Researcher: Arginine is the signature residue of this site, recurring along a helix of the tRNA(FMet)-specific endonuclease VapC from unclassified Candidatus Bathyarchaeota.

The target sequence is: MRIALDTNVIVSHLKDDEFAEGTRSFLKWAKATKQSLLISEIVYSELYAGIELSADPRLEERRVQRFLAVNRIEVRLHGSLDVAKRSGRIYANYLTEVGAARERILPDFLVGAHAEIYGEVLATWNPKDFVKYLKVPVLTPTQITQRYSFKSEEP

The starting minibinder, 76 residues long, is: DEEVLDKLFDNYKFKSSYEKYRVEQTMYRAIHDIKEEYGDISEKIMEDLLLKRFKKKFSKELINYFVYIFFKDGYN

Folding the sequences together gives this model.
Amino acid sequence: MRIALDTNVIVSHLKDDEFAEGTRSFLKWAKATKQSLLISEIVYSELYAGIELSADPRLEERRVQRFLAVNRIEVRLHGSLDVAKRSGRIYANYLTEVGAARERILPDFLVGAHAEIYGEVLATWNPKDFVKYLKVPVLTPTQITQRYSFKSEEP
Amino acid sequence: DEEVLDKLFDNYKFKSSYEKYRVEQTMYRAIHDIKEEYGDISEKIMEDLLLKRFKKKFSKELINYFVYIFFKDGYN
């Protein structure tokens, strides 16, 4: 299946945070089962913000690029106005619901819209930010691995 | 040295930034796959294997760049 990744999935590995083990297990499963992993240009931009803020941006850039290559994560370009148009519609639904209490910004909705158009599921460690607004499932990497694993099907 | 090799790569004439990205992904993946197949090998052996795989697609200079930075950055 085509699995779009939120930035926090990649960052969890890079920072080796509390989600890193779950992310690494998911990436191993995705490679072994030949899943198609993809990210939006927005996620790529957020990775570059982290690169430029790092202690050694050139080394960090190469580390990030190697990570994407080794884990077969494609940068899937937006390619048309469809992502922009859809993201605006999702954002309007969010603003109508939350009004003045809004805490989400448009880049998250661009990531979501891209996942709807190019993916079949969005992987994120924070599904609450997306699940109400997207037409595709929004799941943690652990939930995806558990739901779609075929290793326990051996008769 | 690293600054010279980075300048060489930065000045390399790719058709687009997307082509540059795709070449990077191709090279990093190939180096990783070779390391998985052959284990820990010398920089020279890695260069030779990549030249055999890619001699019609990429210049020797480009292959040497990716091998050098991969070993310098964290092939170990």

Modeller: Every structure and binding effect here is a computational prediction, not a measurement.

Researcher: Binder D73, on helix 4, lies against target L59 and forms a salt bridge with target R62. What does D73T do?

Modeller: The mutant ranks worse than the start. Threonine makes a hydrogen bond to target R66 but gives up both original contacts. A neutral hydroxyl is probably a poor replacement for a carboxylate among these arginines.

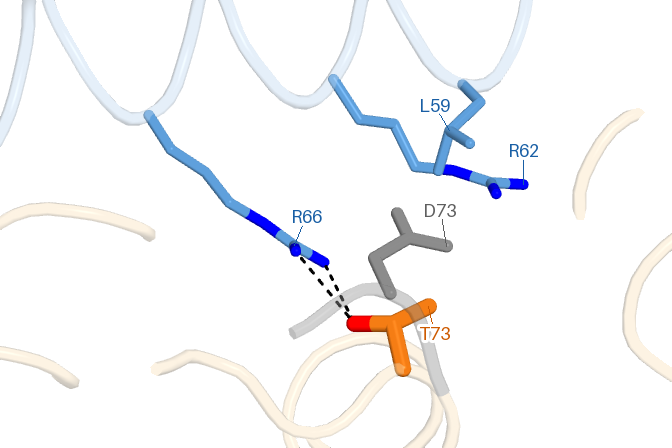
D73T, with the old side chain in gray, the new one in orange, and target L59, R62 and R66 in blue. Here and below, any dashes link polar atoms that lie close in one sampled model; the description keeps to bonds found in a majority of the models.

Researcher: One turn back, binder I69 rests against target R62. How does I69V fare?

Modeller: The modelled interface improves, so this mutant becomes the reference, the design that later substitutions are made on and compared with. Valine still meets R62 with one carbon fewer. It may fit more comfortably, though the contacts show no clear cause.

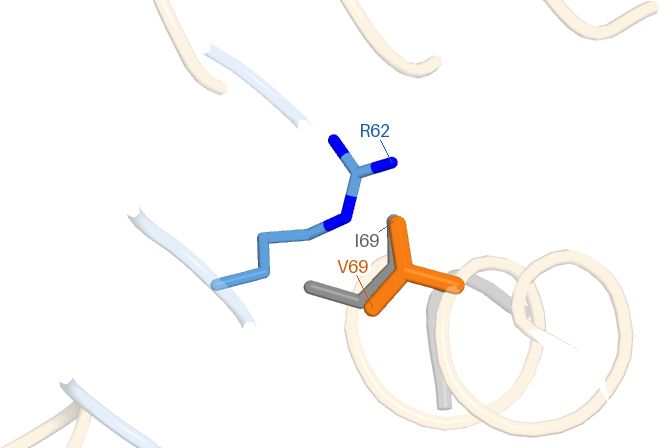
I69V beside target R62.

Researcher: On binder helix 2, Y18 leans on L77 in a target loop. What about Y18H?

Modeller: That is predicted to weaken binding. Histidine holds no lasting contact with the target, perhaps because its smaller, more polar ring covers a leucine less well.

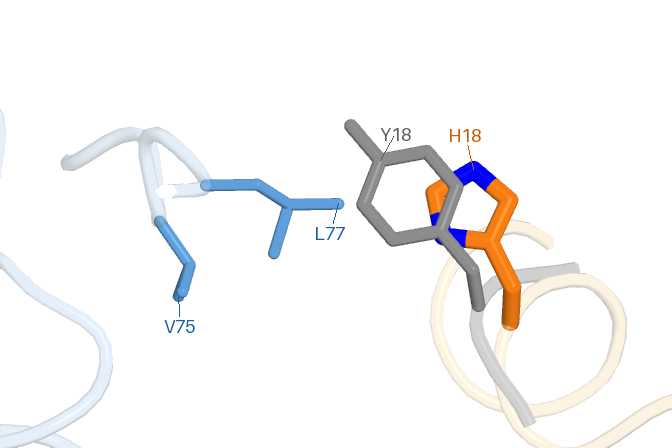
Y18H with target V75 and L77.

Researcher: Binder Y28, midway along helix 2, lies across target Q65 and R66. What happens with Y28M?

Modeller: The modelled interface deteriorates sharply. The binder can no longer be placed reliably, so there are no new contacts to interpret. Presumably a flexible methionine cannot supply the broad, flat surface that the ring offers those long side chains.

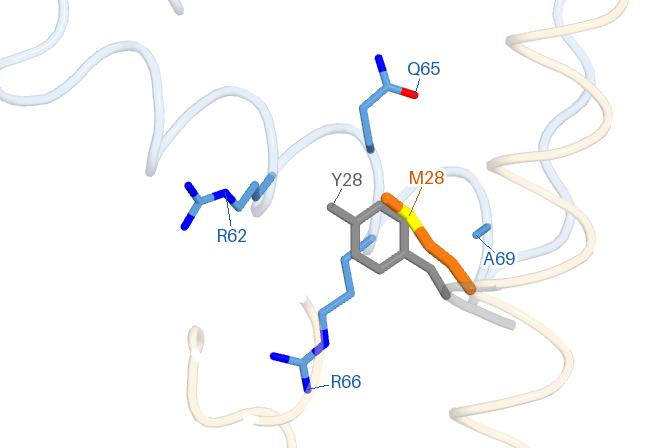
Y28M with target R62, Q65, R66 and A69.

Researcher: Binder E24, on helix 2, sits near the like charge of target E61, while Y75, in the binder's terminal loop, rests on target R66. How do E24A and Y75R do together?

Modeller: They give a large predicted loss, again leaving the binding geometry uncertain. Putting an arginine beside R66 could cause repulsion, but the effects of the two substitutions cannot be separated.

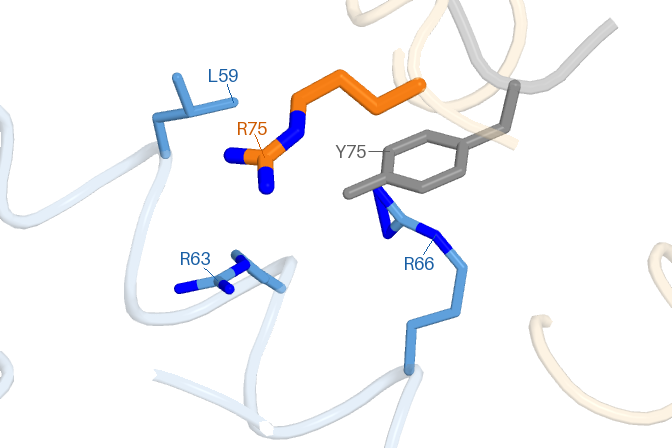
Y75R, laid onto the earlier design's pose, with target L59, R63 and R66.

Researcher: Binder Y21, on helix 2, contacts target Y44 and V75 and hydrogen-bonds to the V75 backbone. Binder F70, on helix 4, has no stable partner. What comes of Y21H with F70Y?

Modeller: This mutant outperforms the reference in silico, and both substitutions are carried forward with I69V. H21 only grazes target Y44, Q65 and V75, Y70 brushes target R66, and binder E24 now settles against Q65. Such light contacts hardly explain the gain, and neither substitution can be credited alone.

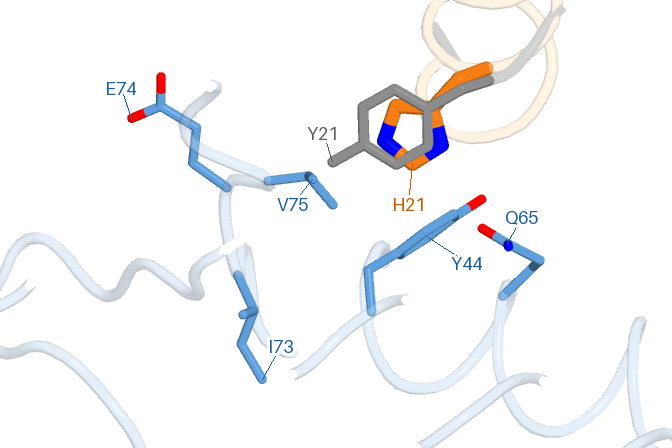
Y21H among target Y44, Q65, I73, E74 and V75.

Researcher: In this reference, binder D73 touches target L59 and pairs with both R62 and R66. What does D73S do?

Modeller: It ranks far worse. Serine only skims L59 and R62, and both bridges disappear. Binder D6 gains salt bridges to target R58 and R62, and binder K72 no longer crowds the like charge of R62, but apparently neither change makes up for the missing carboxylate.

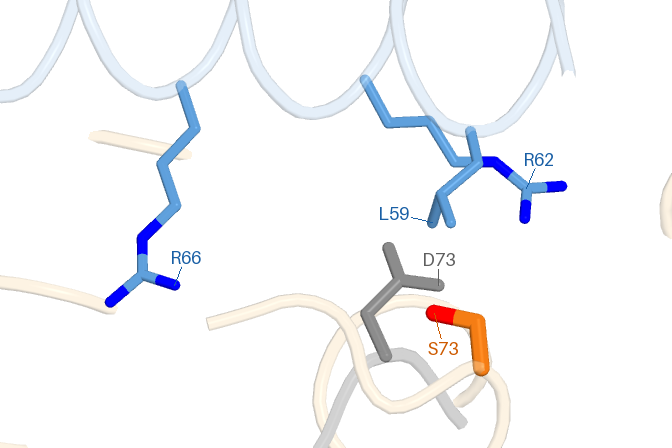
D73S with target L59, R62 and R66.

Researcher: Suppose Y18Q and D73N come together, replacing the ring on target L77 and that same bridging aspartate?

Modeller: Binding is predicted to weaken greatly. Q18 scarcely reaches L77, and N73 makes only glancing contact with target L59, R62 and R66. Binder D6 again picks up salt bridges, while binder E24 leaves target Q65. Asparagine is nearly aspartate's shape without its charge, which suggests the charge matters, although Y18Q may share the blame.

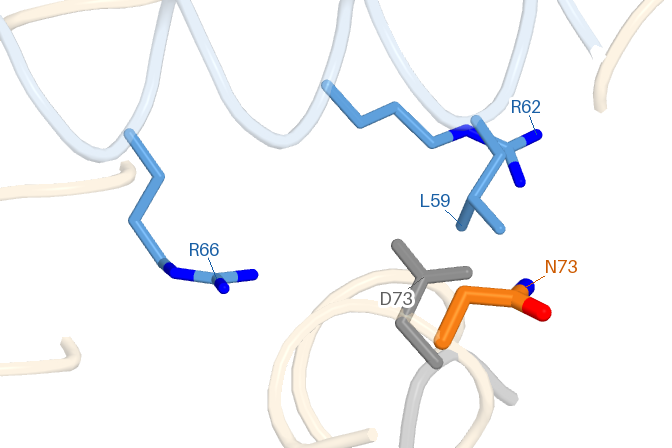
D73N with target L59, R62 and R66.

Researcher: On helix 1, binder D6 has a backbone hydrogen bond to target R58 in the reference. What about D6E?

Modeller: The ranking is essentially unchanged, and the reference stays. Glutamate finds no persistent partner, and binder E24 loses its contact with target Q65, so neither contact seems to count for much.

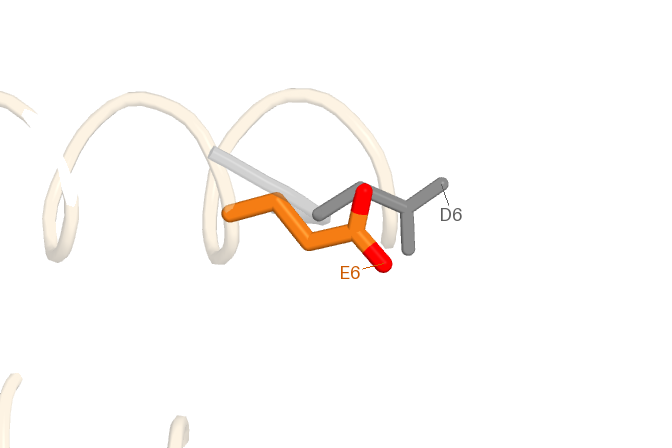
D6E, with no target residue close enough to be drawn.

Researcher: Binder D10, also on helix 1, forms a salt bridge with target R58, and binder E24 lies against target Q65. How does the mutant with D10S and E24R fare?

Modeller: It underperforms by a wide margin in silico. S10 loses hold of the target, while R24 keeps the Q65 contact and adds a salt bridge to target E61. The lost bridge may outweigh the new one, or trading two acids for a serine and an arginine may suit this positive surface poorly.

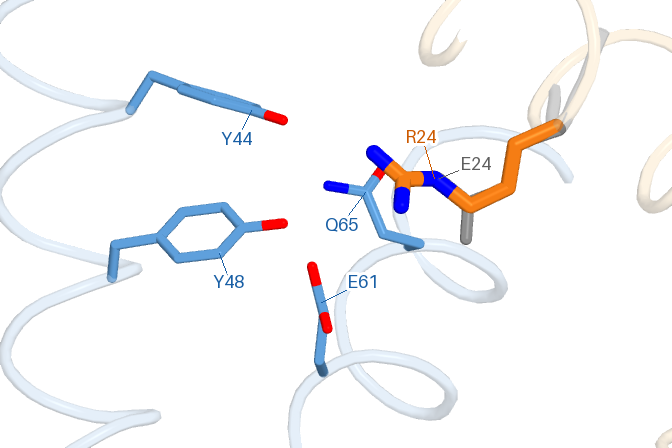
E24R with target Y44, Y48, E61 and Q65.

Researcher: Back at binder D6 and its backbone bond to target R58, what does D6Q do?

Modeller: It ranks about level with the reference and is not kept. Glutamine lies against R58, and binder E24 slips off target Q65. Together with D6E, this suggests that position 6 needs neither a precise length nor a charge.

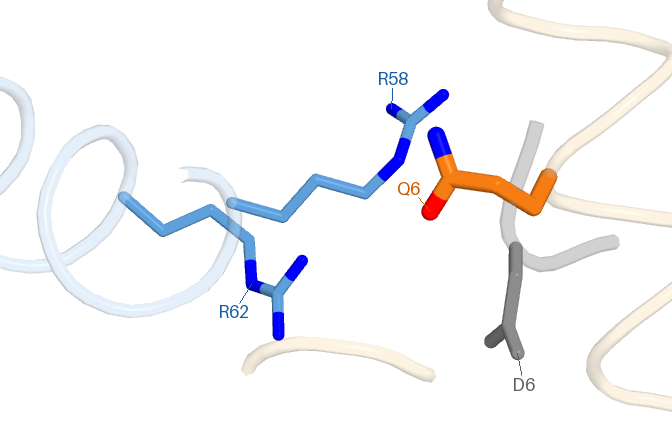
D6Q near target R58 and R62.

Researcher: And D73E, at the binder aspartate that touches target L59 and bridges R62 and R66?

Modeller: The predicted loss is large. Yet glutamate keeps both bridges and lies against L59 and R62, and binder D6 gains bridges too, although binder E24 leaves target Q65. The contacts do not explain this result. Possibly the extra methylene shifts the binder's seating, making length as important as charge.

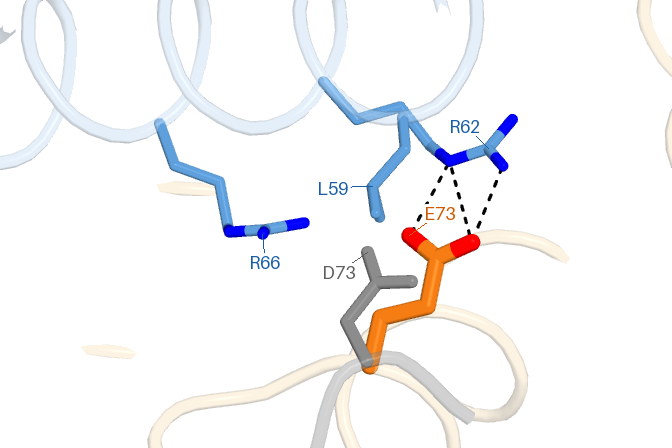
D73E with target L59, R62 and R66.

Researcher: Binder Q25, on helix 2, touches target A69 and hydrogen-bonds to the backbones of Q65 and A69 and to the Q65 side chain. What if Q25L is paired with D6I, at the position bonded to target R58?

Modeller: The modelled interface deteriorates badly. Leucine nestles against target L68 and A69 but cannot make those hydrogen bonds, and I6 only brushes R58. Since position 6 tolerates other substitutions, Q25L is the likelier cause, though it is not isolated.

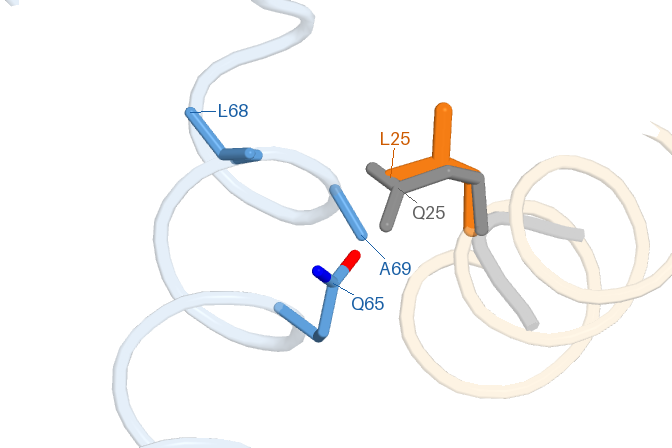
Q25L with target Q65, L68 and A69.

Researcher: Binder D10 pairs with target R58, and binder Y75 both rests on target R66 and hydrogen-bonds to it. What do D10Q and Y75Q give?

Modeller: The mutant ranks worse. Neither glutamine stays in contact with the target. An amide offers an arginine neither an opposite charge nor an aromatic face, so either substitution could contribute.

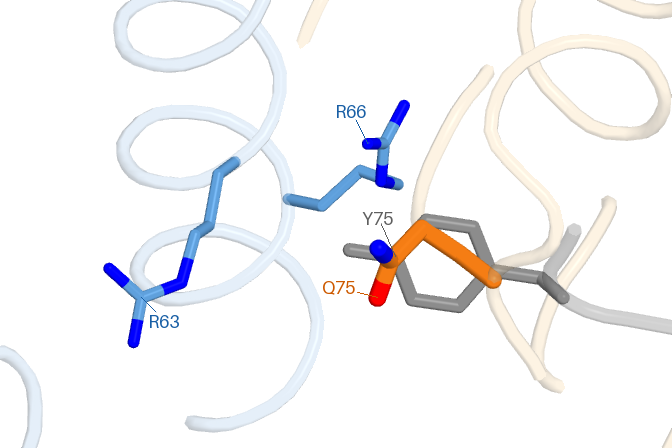
Y75Q near target R63 and R66.

Researcher: Y28D puts an acid where the binder's ring covers target Q65 and R66. How does that do?

Modeller: It is predicted to weaken binding severely, and no dependable arrangement of the complex emerges. With both methionine and aspartate falling far short, the position probably needs the ring's shape, which a charge complementary to R66 does not replace.

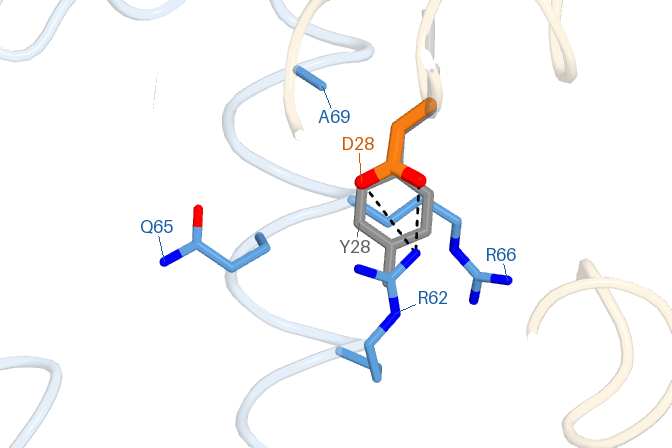
Y28D with target R62, Q65, R66 and A69.

Researcher: What about E24Y, where the binder's glutamate lies against target Q65?

Modeller: The modelled interface holds about even, and the reference stays. Tyrosine contacts target E61 and Q65, binder Y70 settles on target R66, and binder D6 bridges to target R58. However, binder Q25 loses its hydrogen bonds, so the gains and losses may cancel.

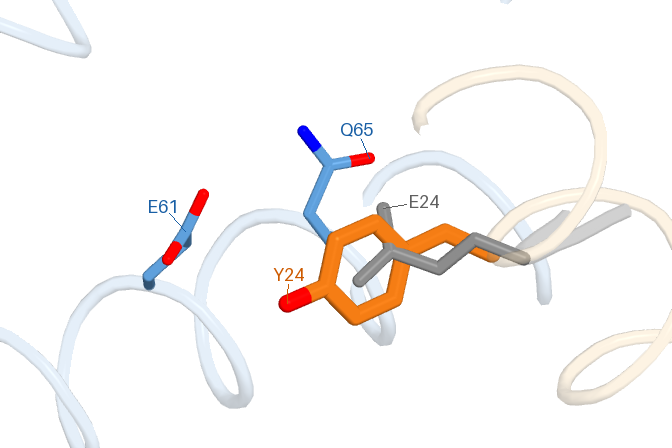
E24Y beside target E61 and Q65.

Researcher: And E24D, shortening that same side chain on target Q65?

Modeller: That underperforms in silico. Aspartate still touches Q65, so the contacts leave the loss unexplained. Its lower tendency to form a helix is one possibility.

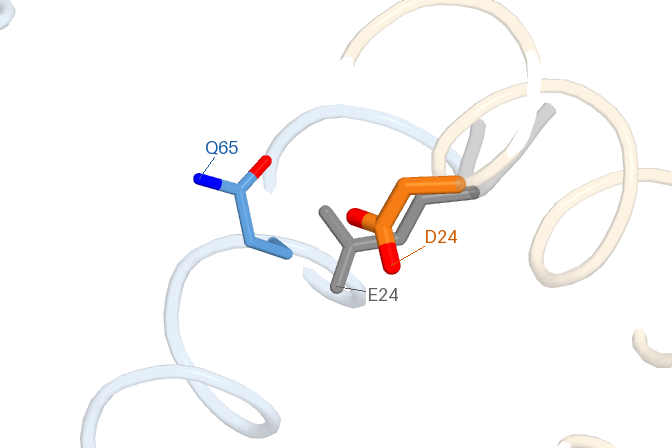
E24D beside target Q65.

Researcher: Farther along helix 2, binder E36 forms a salt bridge with target K31. What does E36A do?

Modeller: It brings a predicted loss. Alanine no longer engages the target, and although binder D6 gains a bridge to target R58, that seems not to repay the lost pairing with K31.

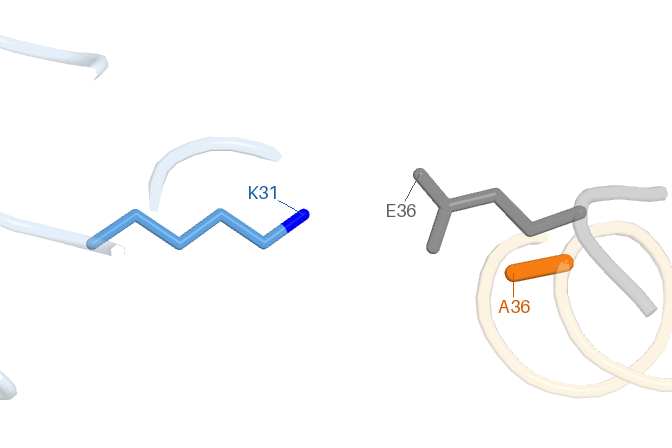
E36A with target K31.

Researcher: Binder I31, also on helix 2, has no regular contact with the target. What happens with I31E?

Modeller: It is predicted to strengthen binding, and the mutant becomes the reference. E31 forms a salt bridge with target R66, while binder D73 gives up R66 and keeps target R62. Giving each arginine its own carboxylate is plausibly better than sharing one.

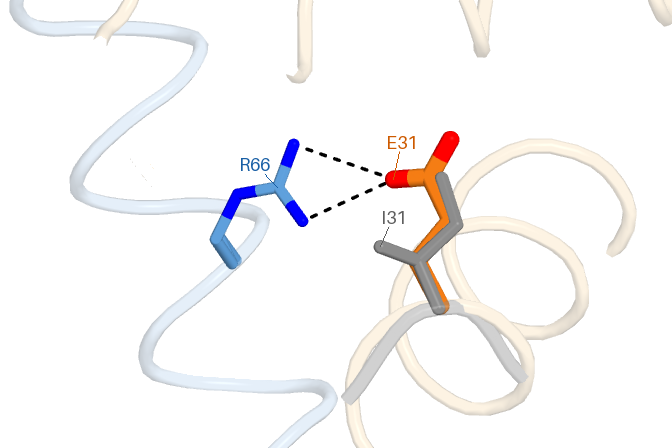
I31E beside target R66.

Researcher: Which design comes out best overall?

Modeller: The one carrying I69V, Y21H, F70Y and I31E. It ranks far better than the start, and its interface is predicted with confidence.

Its sequence is: DEEVLDKLFDNYKFKSSYEKHRVEQTMYRAEHDIKEEYGDISEKIMEDLLLKRFKKKFSKELINYFVYVYFKDGYN

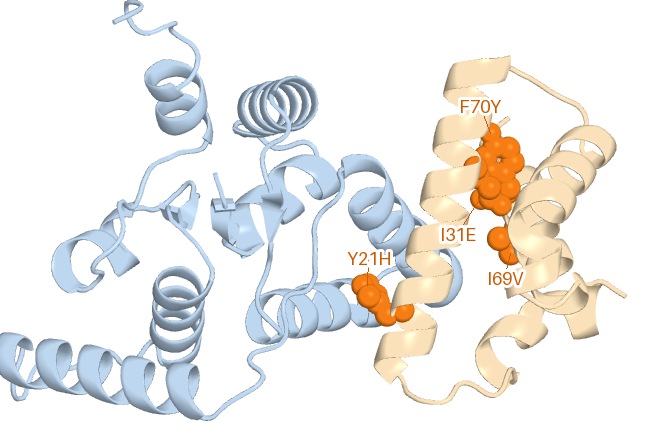
The whole final complex, with the target in pale blue, the binder in pale orange and the side chains that differ from the start as orange spheres.

Researcher: So what does this target want from a binder?

Modeller: The predictions favor well-placed acids facing its positive side chains: binder D10 at target R58, D73 at R62, E31 at R66 and E36 at K31. Position 73 is especially demanding, with aspartate preferred even over glutamate. They also favor tyrosines at binder 28, across target Q65 and R66, and at binder 18, on target L77, plus valine over isoleucine at binder 69, against target R62.

Support for binder Q25 and its hydrogen bonds, for Y75 on target R66, and for H21 with Y70 comes from paired substitutions, so it is less certain. Binder position 6 looks tolerant, and 24 accepts glutamate or tyrosine but does worse with aspartate. The predictions argue against neutralizing the bridging acids, resizing D73, replacing Y18 or Y28 and, more tentatively, bringing more arginines up to a surface already rich in them.